The target is PRL2-8.

Target sequence: MSTLPVFRWHLAPDGYATRRQLRARDLRPGGQDVAAQLERPRRRGRPPLVAYLYRVDLAKPVRPMTAGRWRAHAAMMRARRTCPECHRDAGYVIPPTLGTCVTCAYPEEQRAA

Starting minibinder sequence: GEEDEIELLNEIAIEQIMELIRQGKIKEAQILYKQLRKDPDFLQAVIEYEDPEDIIDYLEEEE

This is the structural model for those sequences.
Amino acid sequence: MSTLPVFRWHLAPDGYATRRQLRARDLRPGGQDVAAQLERPRRRGRPPLVAYLYRVDLAKPVRPMTAGRWRAHAAMMRARRTCPECHRDAGYVIPPTLGTCVTCAYPEEQRAA
Amino acid sequence: GEEDEIELLNEIAIEQIMELIRQGKIKEAQILYKQLRKDPDFLQAVIEYEDPEDIIDYLEEEE
Repeated sequence: MSTLPVFRWHLAPDGYATRRQLRARDLRPGGQDVAAQLERPRRRGRPPLVAYLYRVDLAKPVRPMTAGRWRAHAAMMRARRTCPECHRDAGYVIPPTLGTCVTCAYPEEQRAA
Repeated sequence: GEEDEIELLNEIAIEQIMELIRQGKIKEAQILYKQLRKDPDFLQAVIEYEDPEDIIDYLEEEE
């Protein structure tokens, strides 16, 4: 039974990178499977944090965003920030699992303040 | 592609949570984080962010 290699936080060998590390180099995973994991223990006995690593030699270049794609993205973000209940711009993307801004979802907590 | 757009959305969401924290809206940030972390791609973006232990422990603290 194969398992992915696991490295400790900050100790991944050259040739492995997280999605964030790849993006900093204008790369993306490009459809490859996760190649390894980084693991870090947490305080208070919580489960460790696990980040996924990808192979740099299999990574693909990030494609440029066109002006049209940027405009479409901005419009989508504005819609995603707008609360469907109170119709205000919440200032953050509303999670689908919450469905409204936090103020609408938890009005008693906002009033108690 | 889509891969790049998802990552961009997640980074924006992290920055929006950090802004709520800067504004002193800690409970809002916690509520928002707890909903967003249900998405594994978002959780990976947070874990990869700068000093993820500080962010995750702070936002997961109980009342």

Nothing here was measured in an experiment: the structures and the effects on binding are all computational predictions.

The first variant makes two replacements in the binder's helix 1, L8→M and Q16→D. L8 rests against target H73, while Q16 lies on target Y92 and hydrogen-bonds to the V93 backbone. Predicted affinity rises, and this variant becomes the parent sequence. Those contacts survive, M8 also reaches target R23 and W70, and D16 adds a salt bridge to R81. Either methionine's flexible reach or the new charge pair could be responsible.

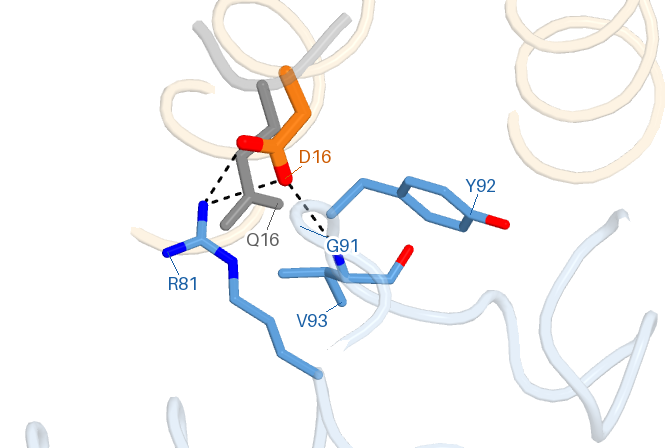
Q16→D beside target R81, Y92 and V93, with the old side chain in gray, the new one in orange and target residues in blue. Only one of the repeated predictions is pictured each time, with dashes for its possible hydrogen bonds; the description keeps to bonds found in a majority of the models.

Next come E11→D in helix 1 and I56→K in helix 4. E11 forms salt bridges with target R20 and R23, and I56 touches target L49. The pair is expected to hurt. Both new residues keep the same partners, though binder E3 loses its bridge to target R28. A charged lysine may be a poorer neighbor for leucine than isoleucine is.

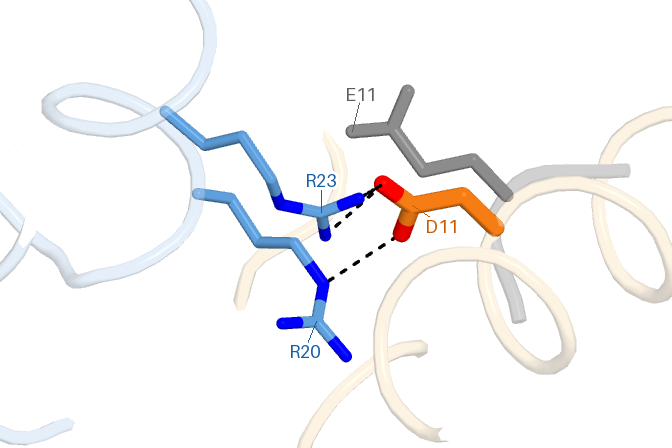
E11→D beside target R20 and R23.

E11→D appears again, now with K27→H in helix 2 and I47→Y in helix 3. E11 pairs with its arginines, K27 grazes target E109, and I47 sits on the target strand at L49, V50 and A51. Predicted affinity falls. D11 holds only R23, and Y47 loses V50 and A51, suggesting that a large ring fits this strand poorly.

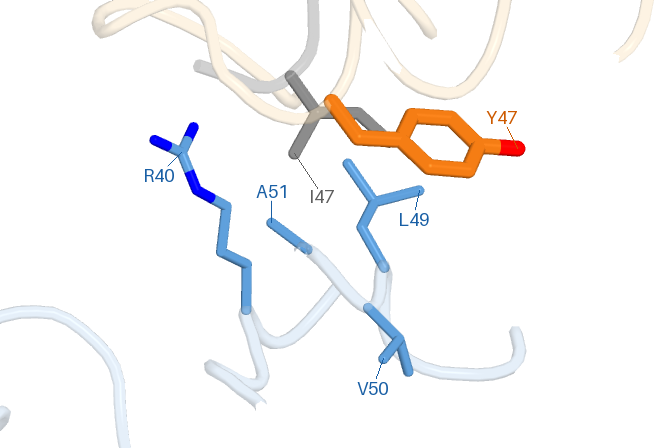
I47→Y against target R40, L49, V50 and A51.

Another variant combines E7→L, K38→G, I47→V and E61→K. In helix 1, E7 pairs with target R19. K38 brushes target T97, I47 covers the strand, and E61 has no lasting partner. Predicted affinity is essentially unchanged, so the parent sequence stays. L7 lies along target R19 and R23, and V47 still reaches L49 and A51. Binder D41 picks up a bridge to R19, perhaps compensating for the lost one.

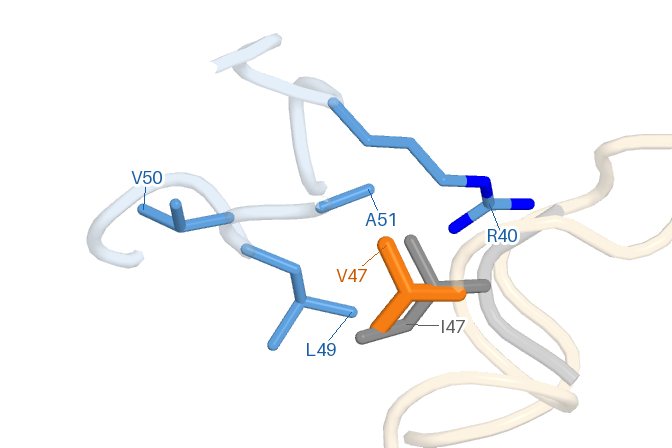
I47→V against target R40, L49, V50 and A51.

E11→Y and Y49→W change two neighbors of target R20: E11 bridges to it and to R23, and the loop residue Y49 leans on it. This variant is predicted to bind more weakly. Both new rings touch R20, but position 11 no longer makes salt bridges, and binder E7 switches from R19 to R23. The contacts don't reveal which change matters.

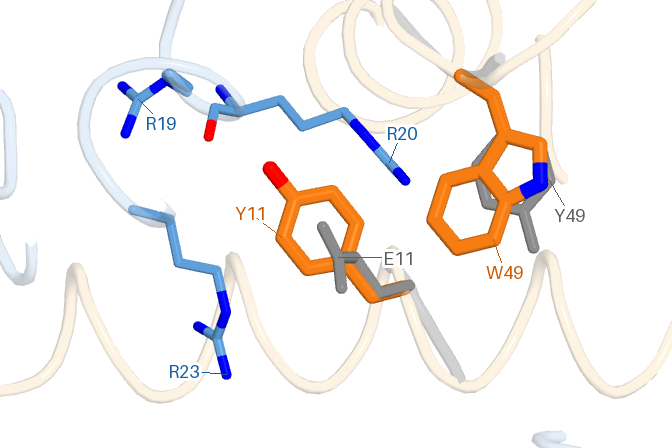
E11→Y and Y49→W around target R19, R20 and R23.

K27→Y is paired with E48→W. K27 only skims target E109, whereas E48, in helix 3, nestles against target T18 and R20 and hydrogen-bonds to the R20 backbone. The variant comes out behind in the prediction. Yet both rings find more partners: Y27 adds target V102 and Y106, and W48 adds W9, L38 and A51. The extra surface may not repay the loss of a polar side chain beside R20.

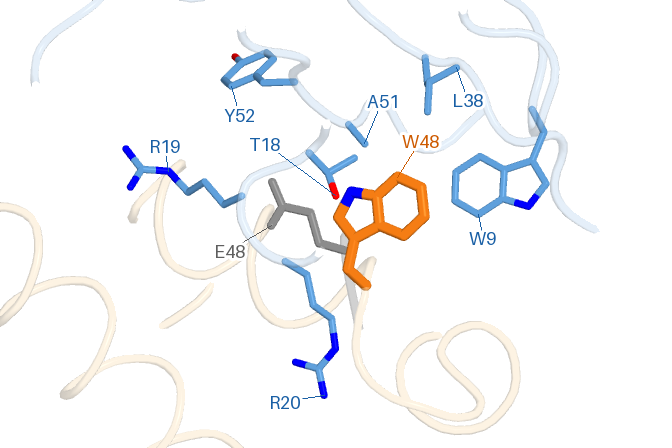
E48→W among target W9, T18, R20, L38 and A51.

E7→K and L9→F in helix 1 arrive with P52→I and D57→L in helix 4. On the target, E7 pairs with R19, L9 touches M76, M77 and R80, P52 meets R40, and D57 bridges to R42, R43 and R46. The prediction barely moves, and the parent sequence is kept. K7 sits near the like charges of R19 and R23, F9 trades M76 for V93, I52 loses touch, and L57 rests on R43. A new hydrogen bond from binder Y49 to target R20 may offset some of the cost.

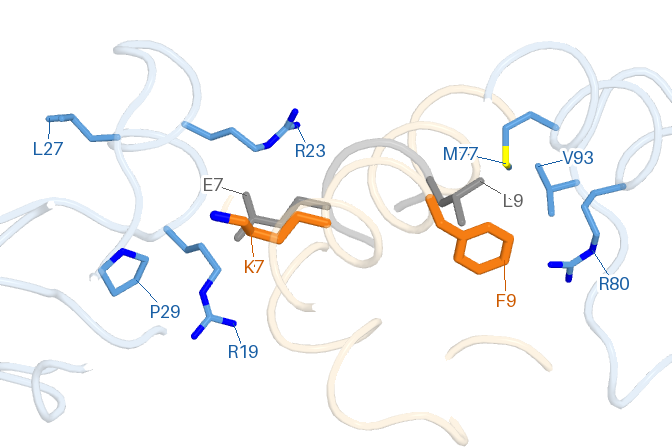
L9→F and E7→K with target R19, R23, M77, R80 and V93.

The next set is G1→E, D16→T, I31→W and Q35→Y. G1 hardly reaches the target, and D16 engages its R81, Y92 and V93. In helix 2, I31 touches target V102 and Y106, while Q35 fits against P95, T97 and L98 and hydrogen-bonds to T97. Predicted affinity falls sharply. E1 gains target R63 and W31 gains Q110, but T16 loses the R81 bridge and Y35 keeps only L98. Losing the polar fit at position 35 is one plausible cause.

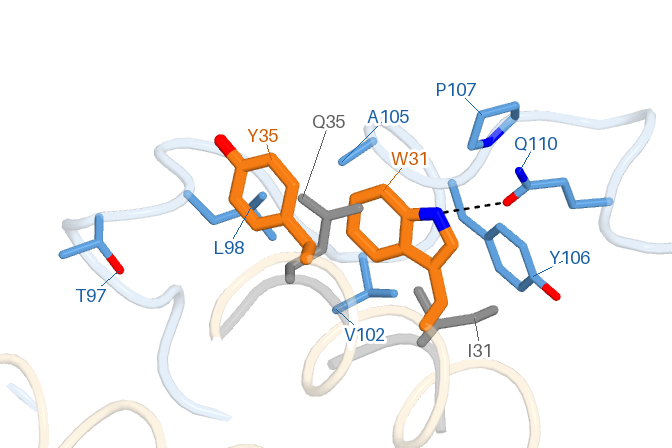
I31→W and Q35→Y near target T97, L98, V102, Y106 and Q110.

E7→F, E11→W and E48→Q remove acids facing one patch of the target, where E7 meets R19, E11 meets R20 and R23, and E48 meets T18 and R20. Predicted binding is about level, and the parent sequence stands. Both rings settle on R20, Q48 hydrogen-bonds to T18 and the R20 backbone, and binder D4 picks up R23. Aromatic packing and neutral hydrogen bonds can apparently stand in for some charge here.

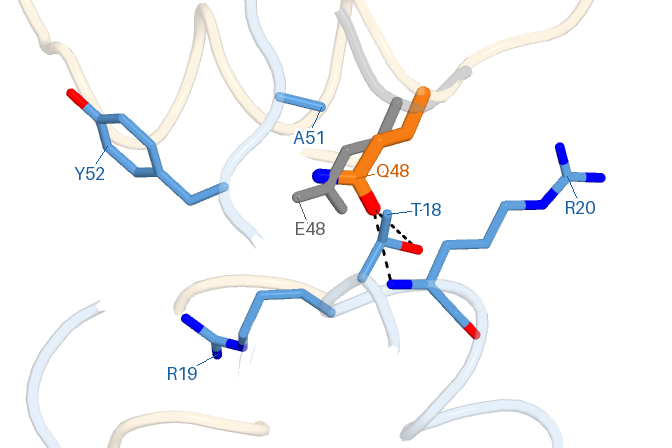
E48→Q beside target T18, R19 and R20.

D4→E, K38→T, E48→L and P52→A follow. D4, early in helix 1, touches target V62 and hydrogen-bonds to the R63 backbone. K38 grazes target T97, E48 bonds to the R20 backbone, and P52 rests on R40. Together the replacements are expected to hurt. E4 swaps its R63 bond for a bridge to R69, while T38 and A52 find no steady partner. L48 touches target W9, T18 and Q21, but its side chain cannot hydrogen-bond, which may contribute.

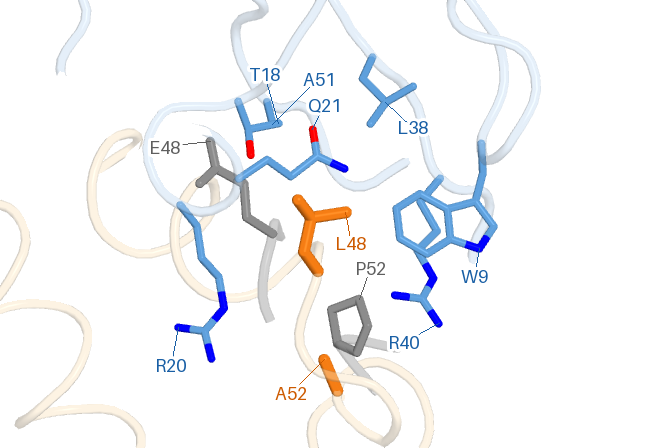
E48→L and P52→A with target W9, T18, R20, Q21 and R40.

Another variant carries D4→S, Y49→F, D54→E and D57→F. D4 contacts target V62 and R63, Y49 leans on R20, D54 bridges to R43, and D57 to R42, R43 and R46. Predicted affinity holds steady, and nothing is carried forward. S4 keeps V62 and F49 keeps R20, while E54 and F57 largely let go. These helix 4 salt bridges seem dispensable, as exposed charge pairs often are.

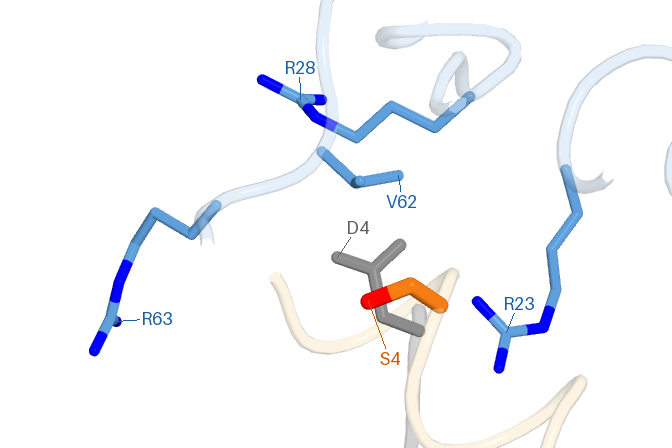
D4→S near target R28, V62 and R63.

D4→E is now combined with D41→S and E48→G, both in helix 3. D4 sits by target V62 and R63, D41 has no stable contact, and E48 lies against T18 and R20. Weaker binding is predicted. E4 gains a bridge to target R28 as binder E3 loses its own, S41 stays unengaged, and G48 scarcely reaches R20. Removing the side chain at 48 probably costs something, and glycine also tends to destabilize helices.

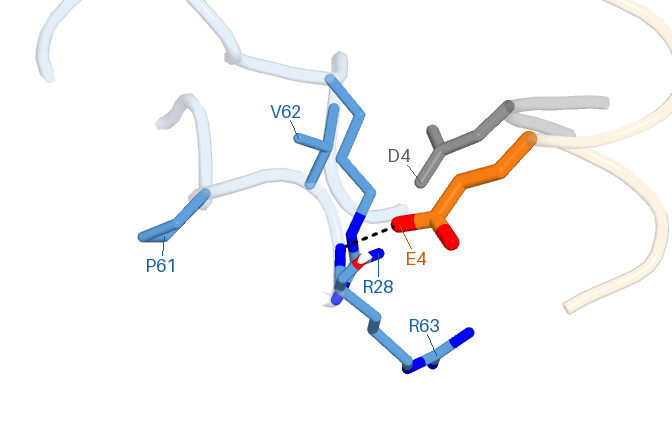
D4→E near target R28, V62 and R63.

E7→Y, D16→W, E28→S and E48→Q span three helices. On the target, E7 pairs with R19, D16 engages R81, Y92 and V93, E28 touches V102, and E48 touches T18 and R20. The prediction puts this variant behind the parent sequence. Y7 spreads over R19, R20 and R23, S28 adds hydrogen bonds to E109 and Q110, and Q48 keeps its partners. W16 bonds to the G91 backbone but gives up R81 and V93. Its bulk may displace helix 1, which loses contacts with target H73, M76 and M77.

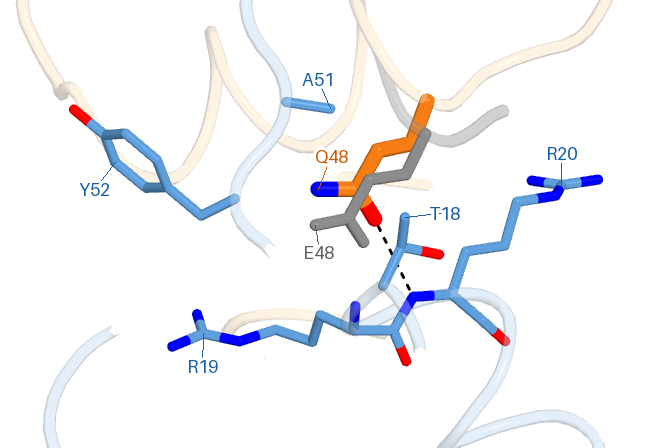
E48→Q with target T18, R19, R20, A51 and Y52.

Q44→D comes with E61→W. Q44, in helix 3, lies on target Y52 and hydrogen-bonds to the backbone of V50 and Y52, while E61, in the tail, has no steady partner. Predicted affinity drops steeply, and the binder can no longer be placed reliably on the target. With no new contacts to read, the cause is uncertain. Aspartate is shorter than glutamine and lacks its hydrogen-bond donor, so it may fail to hold the strand.

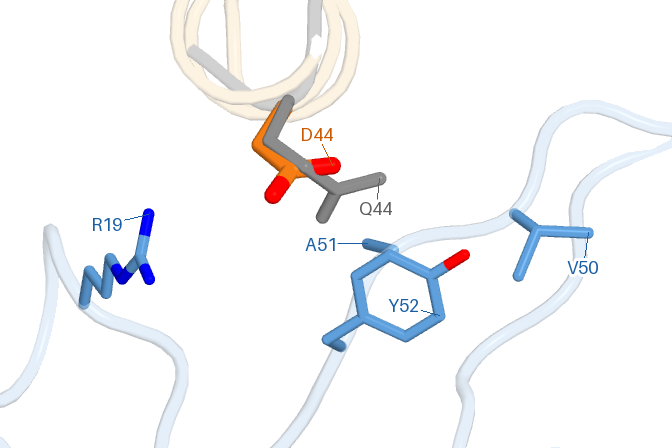
Q44→D beside target V50, A51 and Y52.

L9→I, Q35→H and E48→D each alter a different helix. L9 touches target M76, M77 and R80, Q35 sits on P95, T97 and L98, and E48 meets T18 and R20. This variant is predicted to bind more tightly and becomes the parent sequence. H35 keeps the hydrogen bond to T97 and adds backbone-mediated bonds with T97 and L98. I9 retains M76 and R80, binder A13 reaches target V93, and D48 stays against T18 and R20 without the backbone bond. Richer bonding at 35 is an appealing explanation, though no variant isolates it.

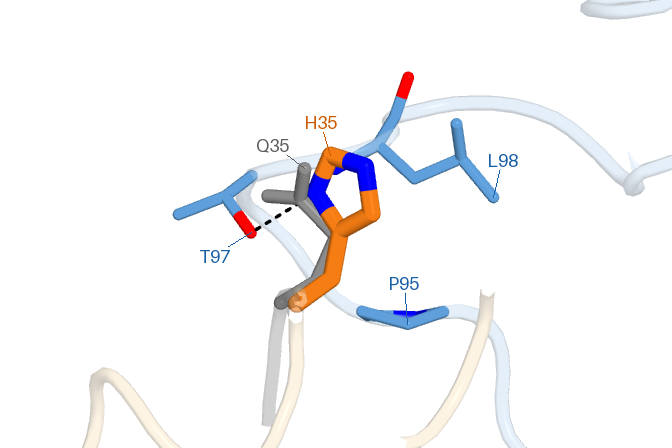
Q35→H against target P95, T97 and L98.

On this background come I9→R, D57→I and E60→F. I9 rests on target M76 and R80, while in helix 4, D57 bridges to R42 and R46, and E60 to R42. The combination is expected to hurt badly. The binder shifts position, its R9 and F60 have no stable contacts, and I57 lands on target L49. An arginine near target R80 may be repelled, and dropping both acids could compound the problem.

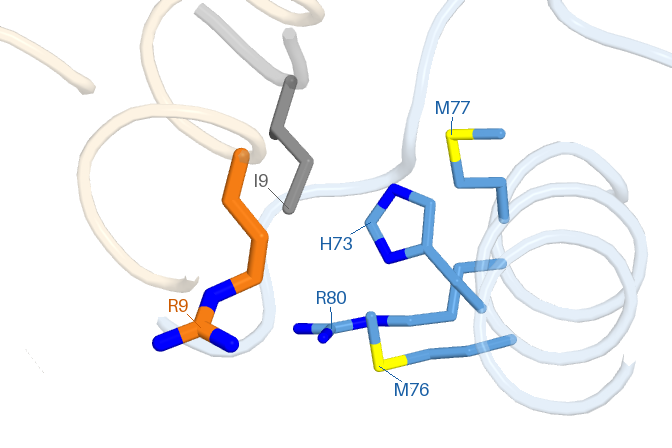
I9→R near target H73, M76, M77 and R80.

The next variant brings E7→Y, D16→N, Y49→L and D57→E. On the target, E7 pairs with R19, D16 engages R81, Y92 and V93, Y49 touches R20, and D57 pairs with R42 and R46. It comes out ahead in the prediction and takes over as the parent sequence. Y7 lies across R19 and R23, and N16 keeps Y92 and the V93 backbone bond, suggesting that the R81 bridge is optional. Binder L49 and E50 hydrogen-bond through their backbones to target R40, and E57 pairs with R43. The gain may be shared among these changes.

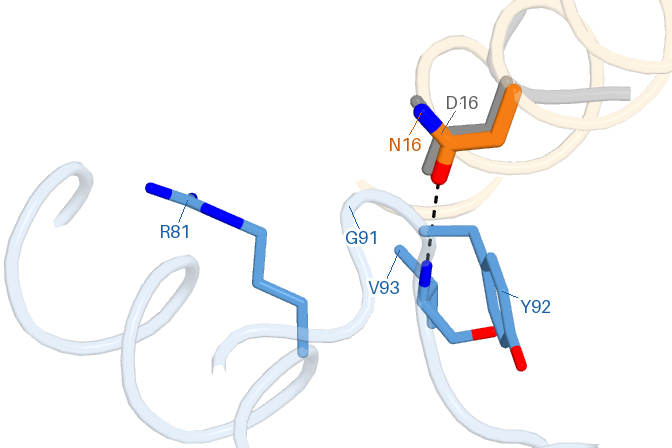
D16→N beside target R81, Y92 and V93.

D4→E is tried with two loop replacements, K25→D and E50→D. D4 touches target V62, K25 has no regular partner, and the E50 backbone bonds to target R40. Predicted affinity falls a long way. D50 keeps that bond and D25 stays free, while E4 leaves V62 for bridges to R28 and R69. Binder E3, A13 and L32 lose some packing, so the longer acid may tug helix 1 out of place, but the contacts don't account for so large a drop.

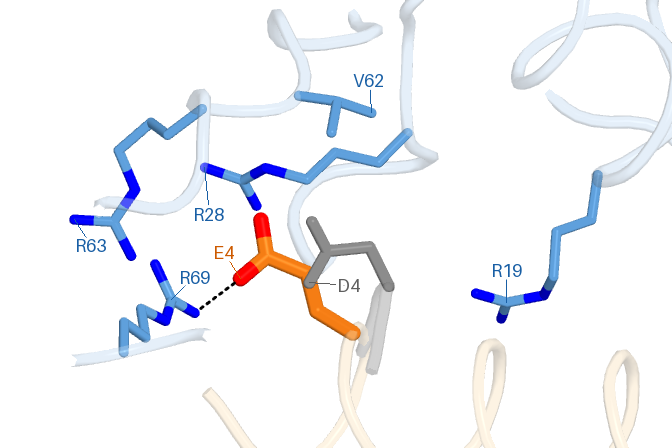
D4→E among target R28, V62, R63 and R69.

E28→I and L36→D in helix 2 are combined with P40→E in helix 3. E28 touches target V102 and Q110, L36 rests on P95, and P40 makes no lasting contact. Far weaker binding is predicted, with no dependable arrangement of the complex. Putting a charge where leucine meets proline is a likely culprit, although the other replacements could also disturb the fold.

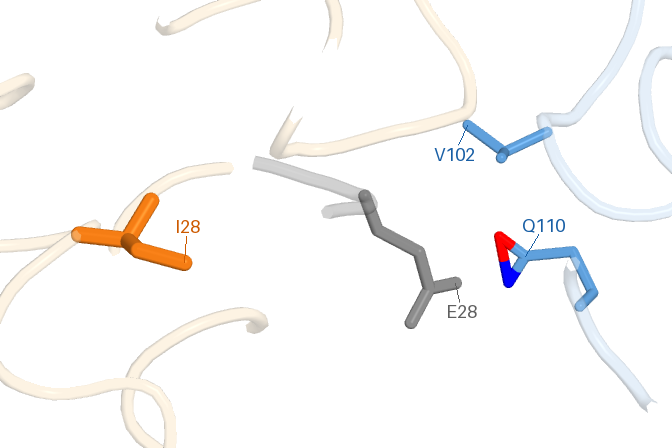
E28→I near target V102 and Q110, with the variant overlaid on the pose of the parent sequence.

The best design overall carries E7→Y, L8→M, L9→I, Q16→N, Q35→H, E48→D, Y49→L and D57→E. It is predicted to bind far more tightly than the starting sequence, in a confidently modelled complex.

Final sequence: GEEDEIYMINEIAIENIMELIRQGKIKEAQILYKHLRKDPDFLQAVIDLEDPEDIIEYLEEEE

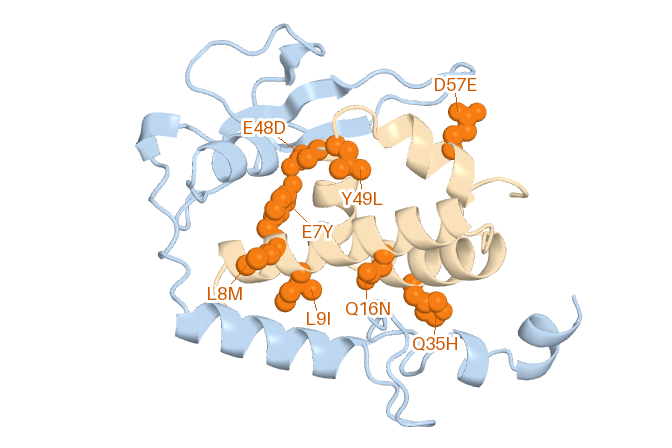
The whole final complex, with the target in pale blue, the binder in pale orange and side chains that differ from the start as orange spheres.

The predictions favor a binder that combines moderately sized hydrophobic side chains with well-placed hydrogen bonds. Binder M8, I9 and I12 cover the target helix around H73, M76 and M77. Binder I31, L32 and L36 cover target Y92, P95, V102 and Y106, while binder I47 and I56 meet the target strand at L49.

Among the polar positions, the predictions favor asparagine or aspartate at 16 for the target's V93 backbone, histidine at 35 for T97 and L98, glutamine at 44 for the V50 and Y52 backbone, and a compact polar residue such as aspartate at 48 beside R20. Acids complement the target's many arginines, but individual salt bridges are often negotiable, and binder positions 7 and 57 accept quite different side chains.

The predictions argue against glutamate at binder position 4, arginine at 9, aspartate at 36 or 44, large rings at 16, 35 or 47, and glycine or a hydrophobic residue at 48. Each of these comes alongside other replacements, so they are inferred warnings and not isolated effects.